The target is a NUDIX domain-containing protein.

Target sequence: MGGRAVAVLGVNAVILGSDGRVLLALRDRPPIWNLPGGSVEPGETPWDAAVREVREEVGLDVAVDRLAGVYDRSPDGDPVLVFACRVFSGEPATSAEAVRVDWFDPSDLPSAINPYQPQRIADAVGAGPAAVLRHQPGPAVRELYPDP

Starting minibinder sequence: MSASDRADRAFRDGLLRVVRELARNYGLDEDELVRAFERAIDGKSREDALAVLVALIEALEAEYRRRRR

A model of the two together, with the target as the first chain:
């Protein structure tokens, strides 16, 4: 085995409202819209992590309907699992990590969005029966939008 | 080494990193799971190796849920 850092497995939640819109969270630095998500913590499954991150960031209780895809960021980042989710209770709320929270039409996403995530949203909305597998190499969002 | 060979190596190393992280997350022996996965993807195309990974992820979650019921 070559020299390697300990990987951090990431998750994103594509939360679909009853009208088919997707919930996004605006981060403060950089001020870019993102899917709710984060790292899987020790002792936690990716499914549990998606539910936890949604609650922490946007105040909702969700159920995971399916694994929508696996996104290989190599060599530039850690892999991300994307889940299609539905709300079962709560109201969207802001948090320390989400200064705004809002619903967007998947066909009319904000231009200031994490550039890897439109494809992840499309995959989750597009509803093939099997999880998609994609390679999304490239710089971290912070590198694309450096602080002035 | 060609750019194609470097990309293939990076891809496979990424899969192995994911499998190791999954083992930690599900409380399994890391080296055993990685070795089993390596054997399962030996000789497979990139697409087929990713399909093995997805199957593994879903199987781990299904087993985890069964044990917690």

All structures, and all verdicts on whether a mutation strengthened, weakened or preserved binding, were computed rather than measured.

## Design 1: Asp5 and Tyr64

Giving the starting binder glutamate in place of Asp5 and phenylalanine in place of Tyr64 greatly reduced predicted binding. Tyr64 had rested on the target's Thr45, while Asp5 had no steady partner. The variant could not be placed reliably, and the starting binder was kept.

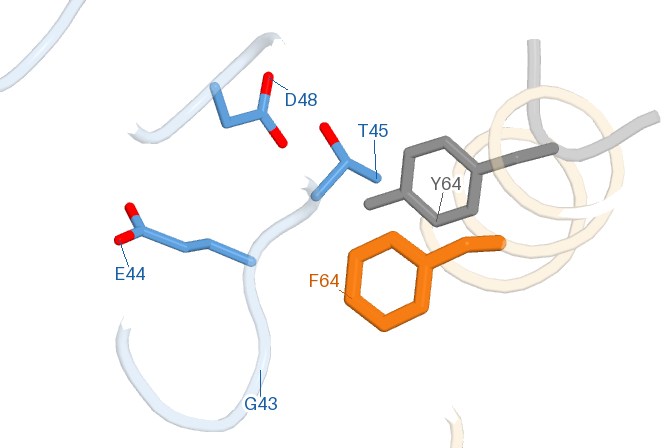
Phenylalanine (orange) in place of Tyr64 (gray), with target residues Gly43, Glu44, Thr45 and Asp48 (blue). Throughout, dashed lines are the polar contacts of just the one model drawn; the description keeps to bonds found in a majority of the models.

## Design 2: Gly14 and Tyr64

The model suggested that tryptophan in place of Gly14, with phenylalanine in place of Tyr64, left affinity higher than at the start. Glycine had made no lasting contact, whereas the broad indole ring lay against the target's Asp72, Ser74 and Pro79. Phe64 still touched target Thr45. Newly buried surface may explain the gain, though neither mutation was tested alone. Both were carried forward.

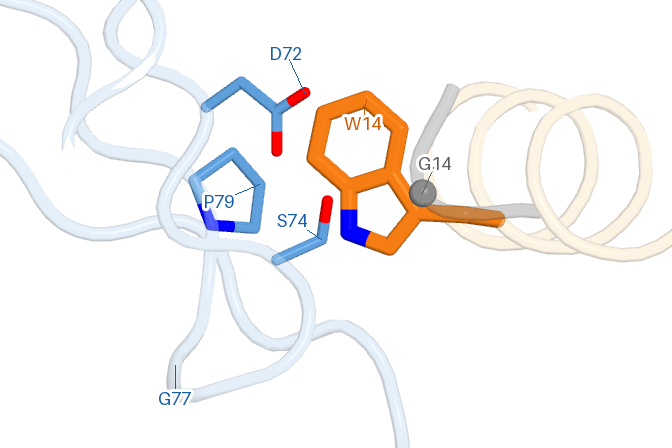
Tryptophan in place of Gly14, with target Asp72, Ser74 and Pro79.

## Design 3: Arg17, Tyr26, Ile57 and Glu61

With methionine in place of Arg17, leucine in place of Tyr26, valine in place of Ile57 and asparagine in place of Glu61, the complex was predicted to be far less stable than design 2's. The original residues had grazed the target's Ala7 and covered its Thr45, Pro46, Trp47 and Leu81. Shorter side chains may have loosened that fit, but no dependable structure emerged.

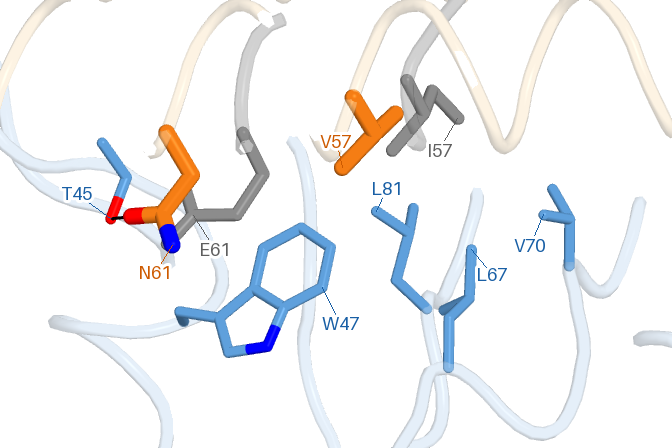
Valine in place of Ile57 and asparagine in place of Glu61, with target Thr45, Trp47 and Leu81.

## Design 4: Tyr26 and Ile57

Given arginine in place of Tyr26 and phenylalanine in place of Ile57, computed binding dropped far below design 2's. Tyr26 had lain on the target's Thr45 and Pro46, and Ile57 on its Trp47 and Leu81. Added charge or bulk may have been unwelcome, though the new arrangement was too uncertain to tell.

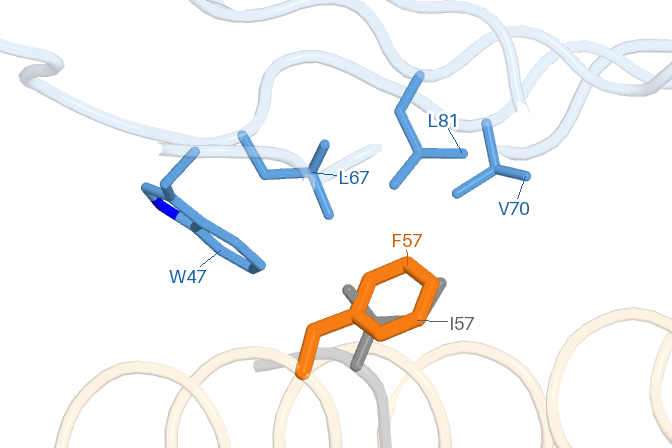
Phenylalanine in place of Ile57, with target Trp47, Leu67, Val70 and Leu81.

## Design 5: Glu61

Aspartate in place of Glu61 sharply reduced predicted binding relative to design 2. Glu61 had leaned on the target's Trp47, and the variant found no convincing placement. Aspartate keeps the charge but is one methylene shorter, so reach probably mattered in this setting.

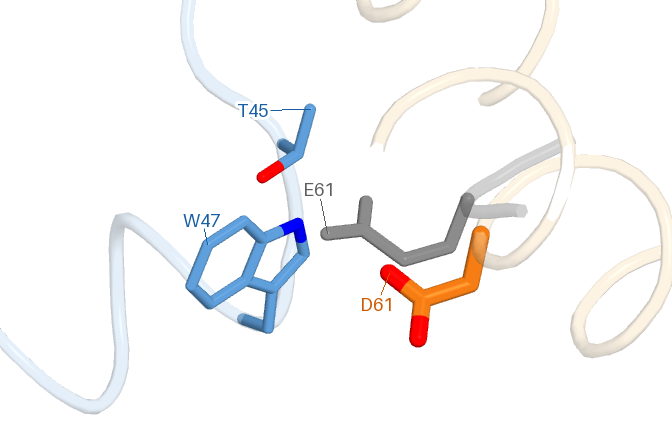
Aspartate in place of Glu61, with target Thr45 and Trp47.

## Design 6: Arg17 and Glu58

The model suggested that leucine in place of Arg17 and arginine in place of Glu58 left affinity far below design 2's. Arg17 had only brushed the target's Ala7, and Glu58 its Trp47 and Leu67. Such faint contacts did not explain why no reliable complex formed.

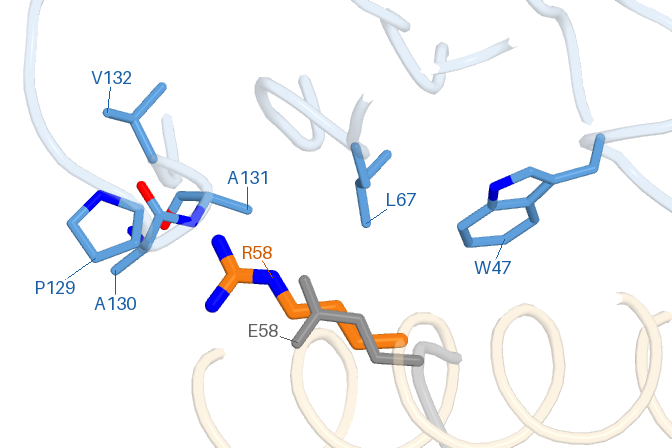
Arginine in place of Glu58, overlaid on the earlier pose, with target Trp47 and Leu67.

## Design 7: Leu15, Leu16, Asn25 and Glu61

Once the binder acquired glutamine in place of Leu15, isoleucine in place of Leu16, histidine in place of Asn25 and aspartate in place of Glu61, the modelled complex was far more stable than design 2's. His25 preserved asparagine's hydrogen bond to the target's Glu44 backbone and added ring packing on its Leu9 and Val40. Asp61 hydrogen-bonded to target Thr45 while still touching Trp47. Gln15 reached target Leu133, and Ile16 had no steady partner.

The binder also shifted. Its Phe11 met target Leu133, its Trp14 traded target Pro79 for Leu133 and His135, and its Leu22 and Tyr26 eased off target Leu9 and Pro46, respectively. Asp61 had fared badly alone, so its effect apparently depended on context. No single mutation could be credited, and all four were carried forward.

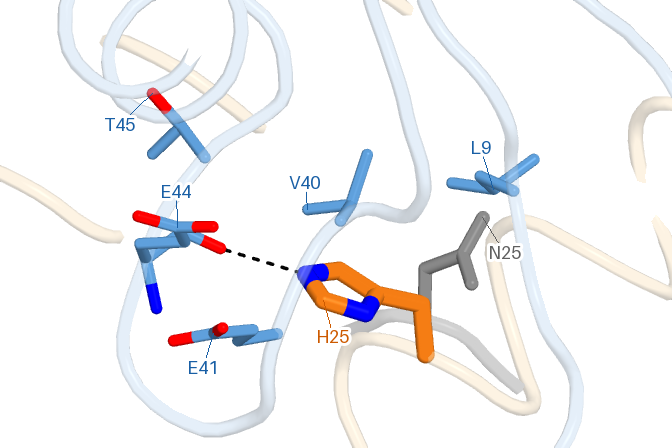
Histidine in place of Asn25, with the old binder overlaid on the new pose, beside target Leu9, Val40 and Glu44.

## Design 8: Phe11 and Arg68

Given leucine in place of Phe11 and methionine in place of Arg68, predicted binding fell steeply from design 7. Phe11 had touched the target's Leu133, while Arg68 had formed a salt bridge with its Asp48 and a hydrogen bond to its Gly43 backbone. Methionine can replace neither bond, a possible reason the variant had no clear placement.

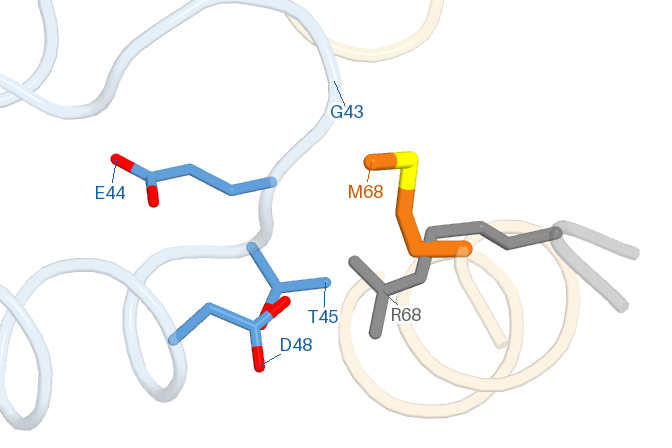
Methionine in place of Arg68, overlaid on the earlier pose, with target Gly43 and Asp48.

## Design 9: Phe11, Arg17, Asp61 and Arg65

Asparagine in place of both Phe11 and Arg65, with tyrosine in place of both Arg17 and Asp61, greatly reduced computed binding relative to design 7. Arg17 and Arg65 had paired with the target's Asp72 and Asp48, respectively, and neutral replacements cannot form salt bridges. Contacts with target Leu133 and Thr45 were also at stake, and no trustworthy structure showed which mattered.

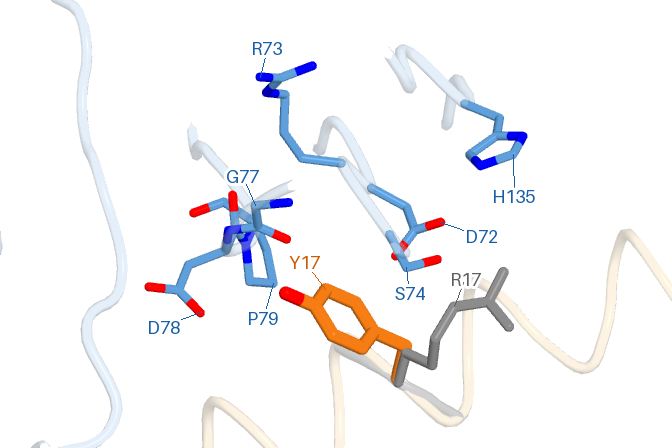
Tyrosine in place of Arg17, overlaid on the earlier pose, with target Asp72 and Ser74.

## Design 10: Ala10

The model suggested that isoleucine in place of Ala10 left affinity much lower than design 7's. Neither residue steadily touched the target, so the contacts offered no explanation.

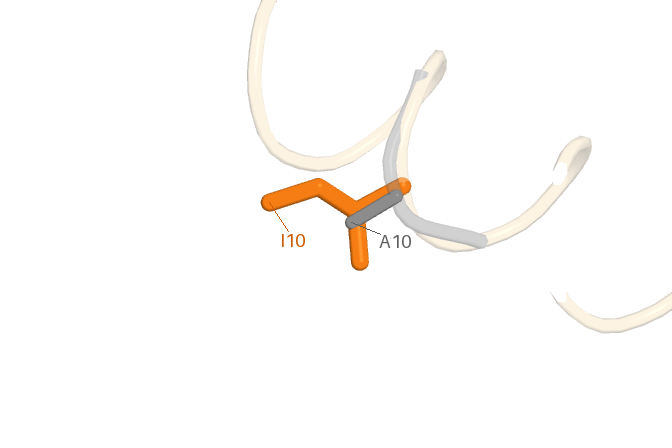
Isoleucine in place of Ala10, with no target residue near enough to draw.

## Design 11: Leu50

With phenylalanine in place of Leu50, the complex was expected to be far less stable than design 7's. The ring retained leucine's contacts with the target's Val132 and Leu133 and added its Val70 and Ala131. Touching more residues was no guarantee of improvement, and the loss went unexplained.

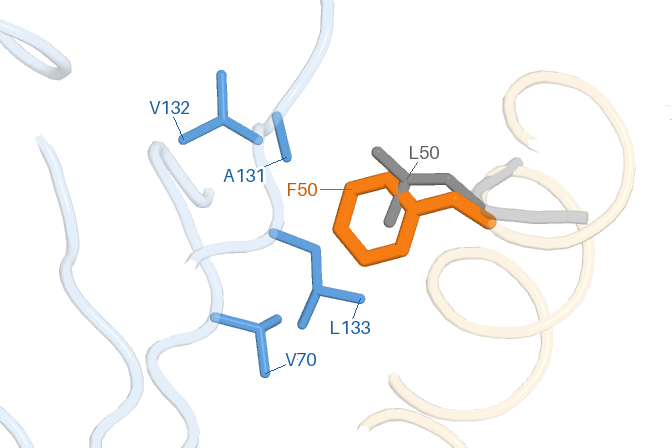
Phenylalanine in place of Leu50, with target Val70, Ala131, Val132 and Leu133.

## Design 12: Arg65

Given lysine in place of Arg65, predicted binding stayed about level with design 7. Lysine kept the salt bridge to the target's Asp48 and touched its Thr45 without arginine's hydrogen bond, suggesting that positive charge was the main need. Arginine was retained.

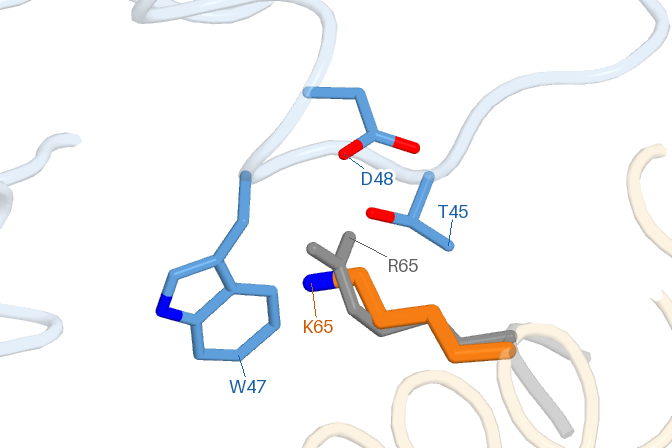
Lysine in place of Arg65, with target Thr45, Trp47 and Asp48.

## Design 13: Glu21

Alanine in place of Glu21 improved predicted binding over design 7. Glutamate had touched the target's Leu9 and Pro79 but held a negative charge near its Asp78. Alanine kept the Pro79 contact and probably relieved that repulsion. The binder's Trp14 also gained packing on target Arg134, as did its Arg17 on target Asp72. This became the best design so far.

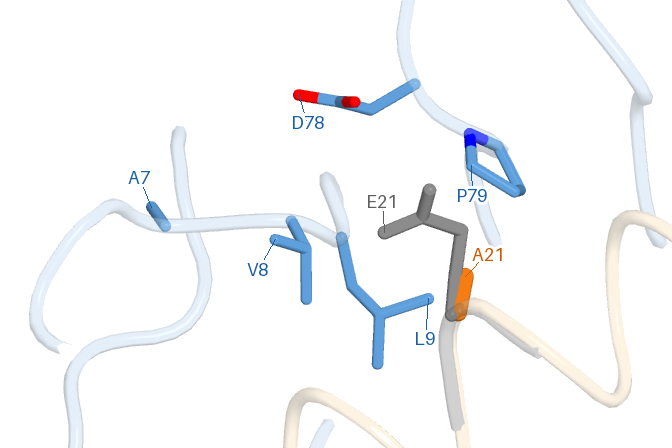
Alanine in place of Glu21, with target Leu9, Asp78 and Pro79.

## Design 14: Leu50

The model suggested that phenylalanine in place of Leu50, now added to design 13, left affinity about where it was. The ring met the same target residues as in design 11, while Ala21 gained target Leu9 and Arg17 stopped packing against target Asp72. The mutation's cost evidently depended on its background. Leucine was kept.

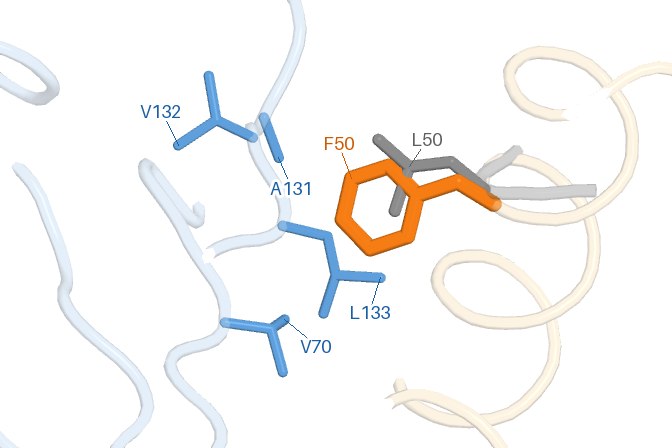
Phenylalanine in place of Leu50, beside target Val70 and Ala131 through Leu133.

## Design 15: Leu22

With methionine in place of Leu22, the modelled complex was about as stable as design 13's. Flexible methionine settled on the target's Leu9, which leucine had only skimmed. Tyr26 gained target Thr45, but Arg17 lost its packing on target Asp72, perhaps an even trade. The mutation was not adopted.

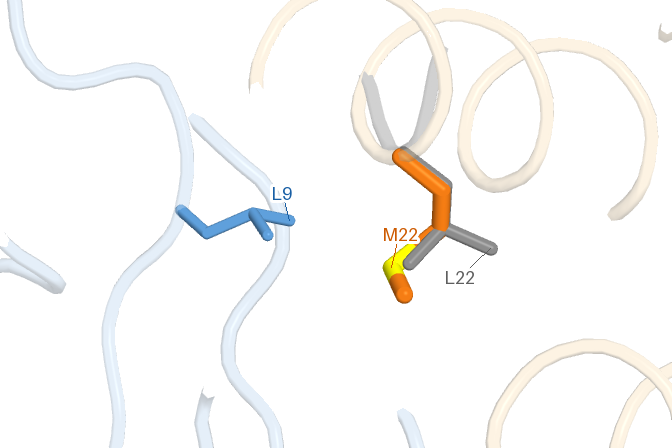
Methionine in place of Leu22, with target Leu9.

## Design 16: Leu50

Given alanine in place of Leu50, computed binding dropped far below design 13's. The methyl group still reached the target's Leu133 but lost its Val132. New contacts from the binder's Leu53 and Val54 to target Leu133 and Ala131 apparently did not compensate.

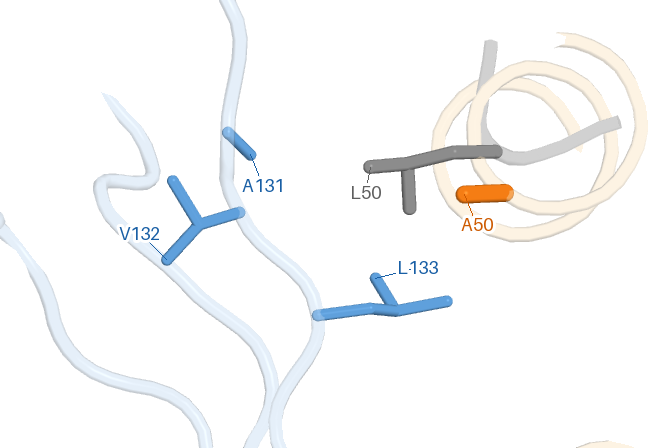
Alanine in place of Leu50, with target Ala131, Val132 and Leu133.

## Design 17: Gln15, Arg17, Val18 and Tyr26

Valine in place of Gln15, lysine in place of Arg17, methionine in place of Val18 and leucine in place of Tyr26 greatly reduced predicted binding relative to design 13. Arg17 had bonded to the target's Asp72 and Ser74, and Val18 had nestled against its Val70 and Pro79. Gln15 had touched target Leu133, while Tyr26 was marginal. Without a credible new structure, the cause stayed open.

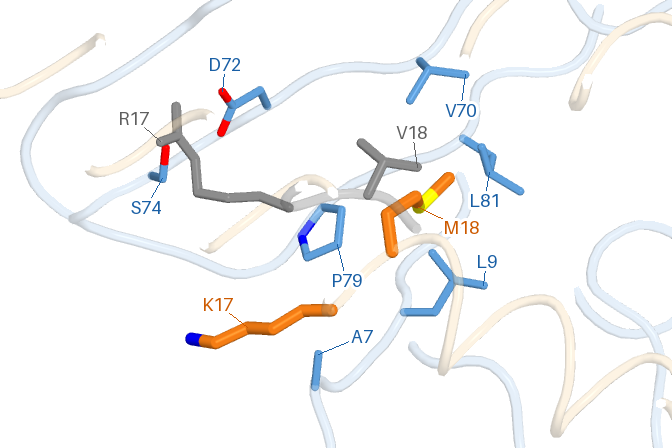
Methionine in place of Val18 and lysine in place of Arg17, with target Val70, Asp72, Ser74 and Pro79.

## Design 18: Trp14 and Leu50

The model suggested that histidine in place of Trp14 and glycine in place of Leu50 left affinity lower than design 13's. The smaller ring hydrogen-bonded to the target's Asp72 and kept its His135, but lost its Leu133 and Arg134. Gly50 made no steady contact. Thinner coverage of that target strand plausibly outweighed the new bond.

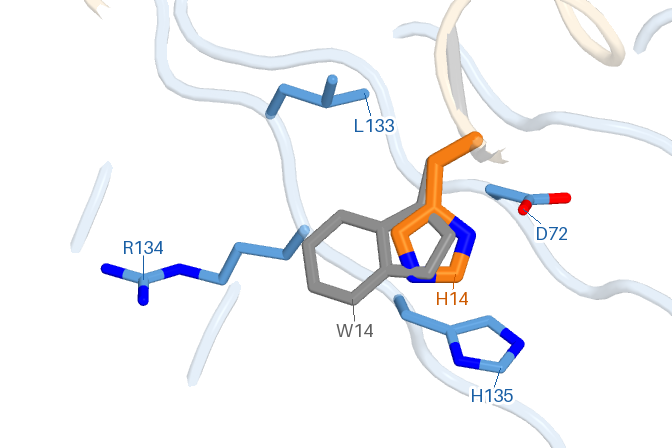
Histidine in place of Trp14, with target Asp72, Leu133, Arg134 and His135.

## Design 19: Phe11, Arg17, Val18 and Phe64

With tyrosine in place of Phe11, lysine in place of Arg17, arginine in place of Val18 and leucine in place of Phe64, the predicted complex was far less stable than design 13's. The phenylalanines had covered the target's Leu133 and its loop from Gly43 to Thr45. A long, charged residue may also have suited target Val70 and Pro79 poorly, but the variant's placement was uncertain.

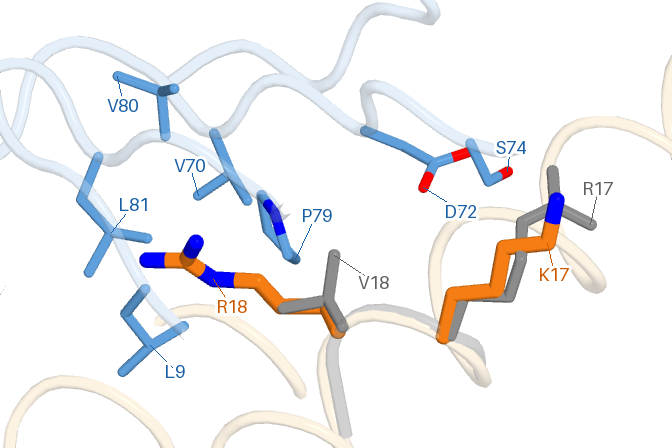
Arginine in place of Val18 and lysine in place of Arg17, overlaid on the earlier pose, with target Val70, Asp72 and Pro79.

## What the predictions favor

Design 13 was the best overall, with predicted binding far above the starting binder's. It carried Trp14, Gln15, Ile16, Ala21, His25, Asp61 and Phe64.

Final sequence: MSASDRADRAFRDWQIRVVRALARHYGLDEDELVRAFERAIDGKSREDALAVLVALIEALDAEFRRRRR

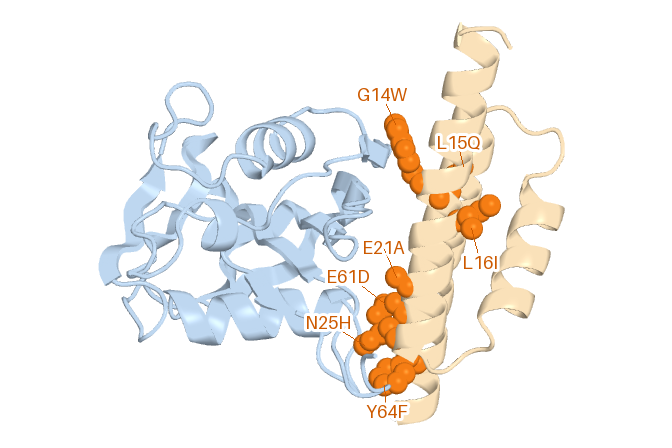
The final complex, with the target pale blue, the binder pale orange and mutated side chains as orange spheres.

On the binder's first helix, the predictions favored aromatic rings at 11 and 14 against the target strand around Leu133. They also favored arginine at 17 for target Asp72 and Ser74, a compact nonpolar residue at 18, a small neutral one at 21, and histidine at 25 for target Leu9, Val40 and the Glu44 backbone.

On the third helix, they favored leucine at 50 against target Val132 and Leu133, isoleucine at 57 against target Trp47, aspartate at 61 and phenylalanine at 64 beside target Thr45, and positive charges at 65 and 68 facing target Asp48. Many of these preferences rested on combined mutations, and Asp61 fared well only in the shifted pose.

The predictions argued against negative charge near target Asp78, isoleucine at binder position 10, and very small residues at position 50, where phenylalanine was at best neutral.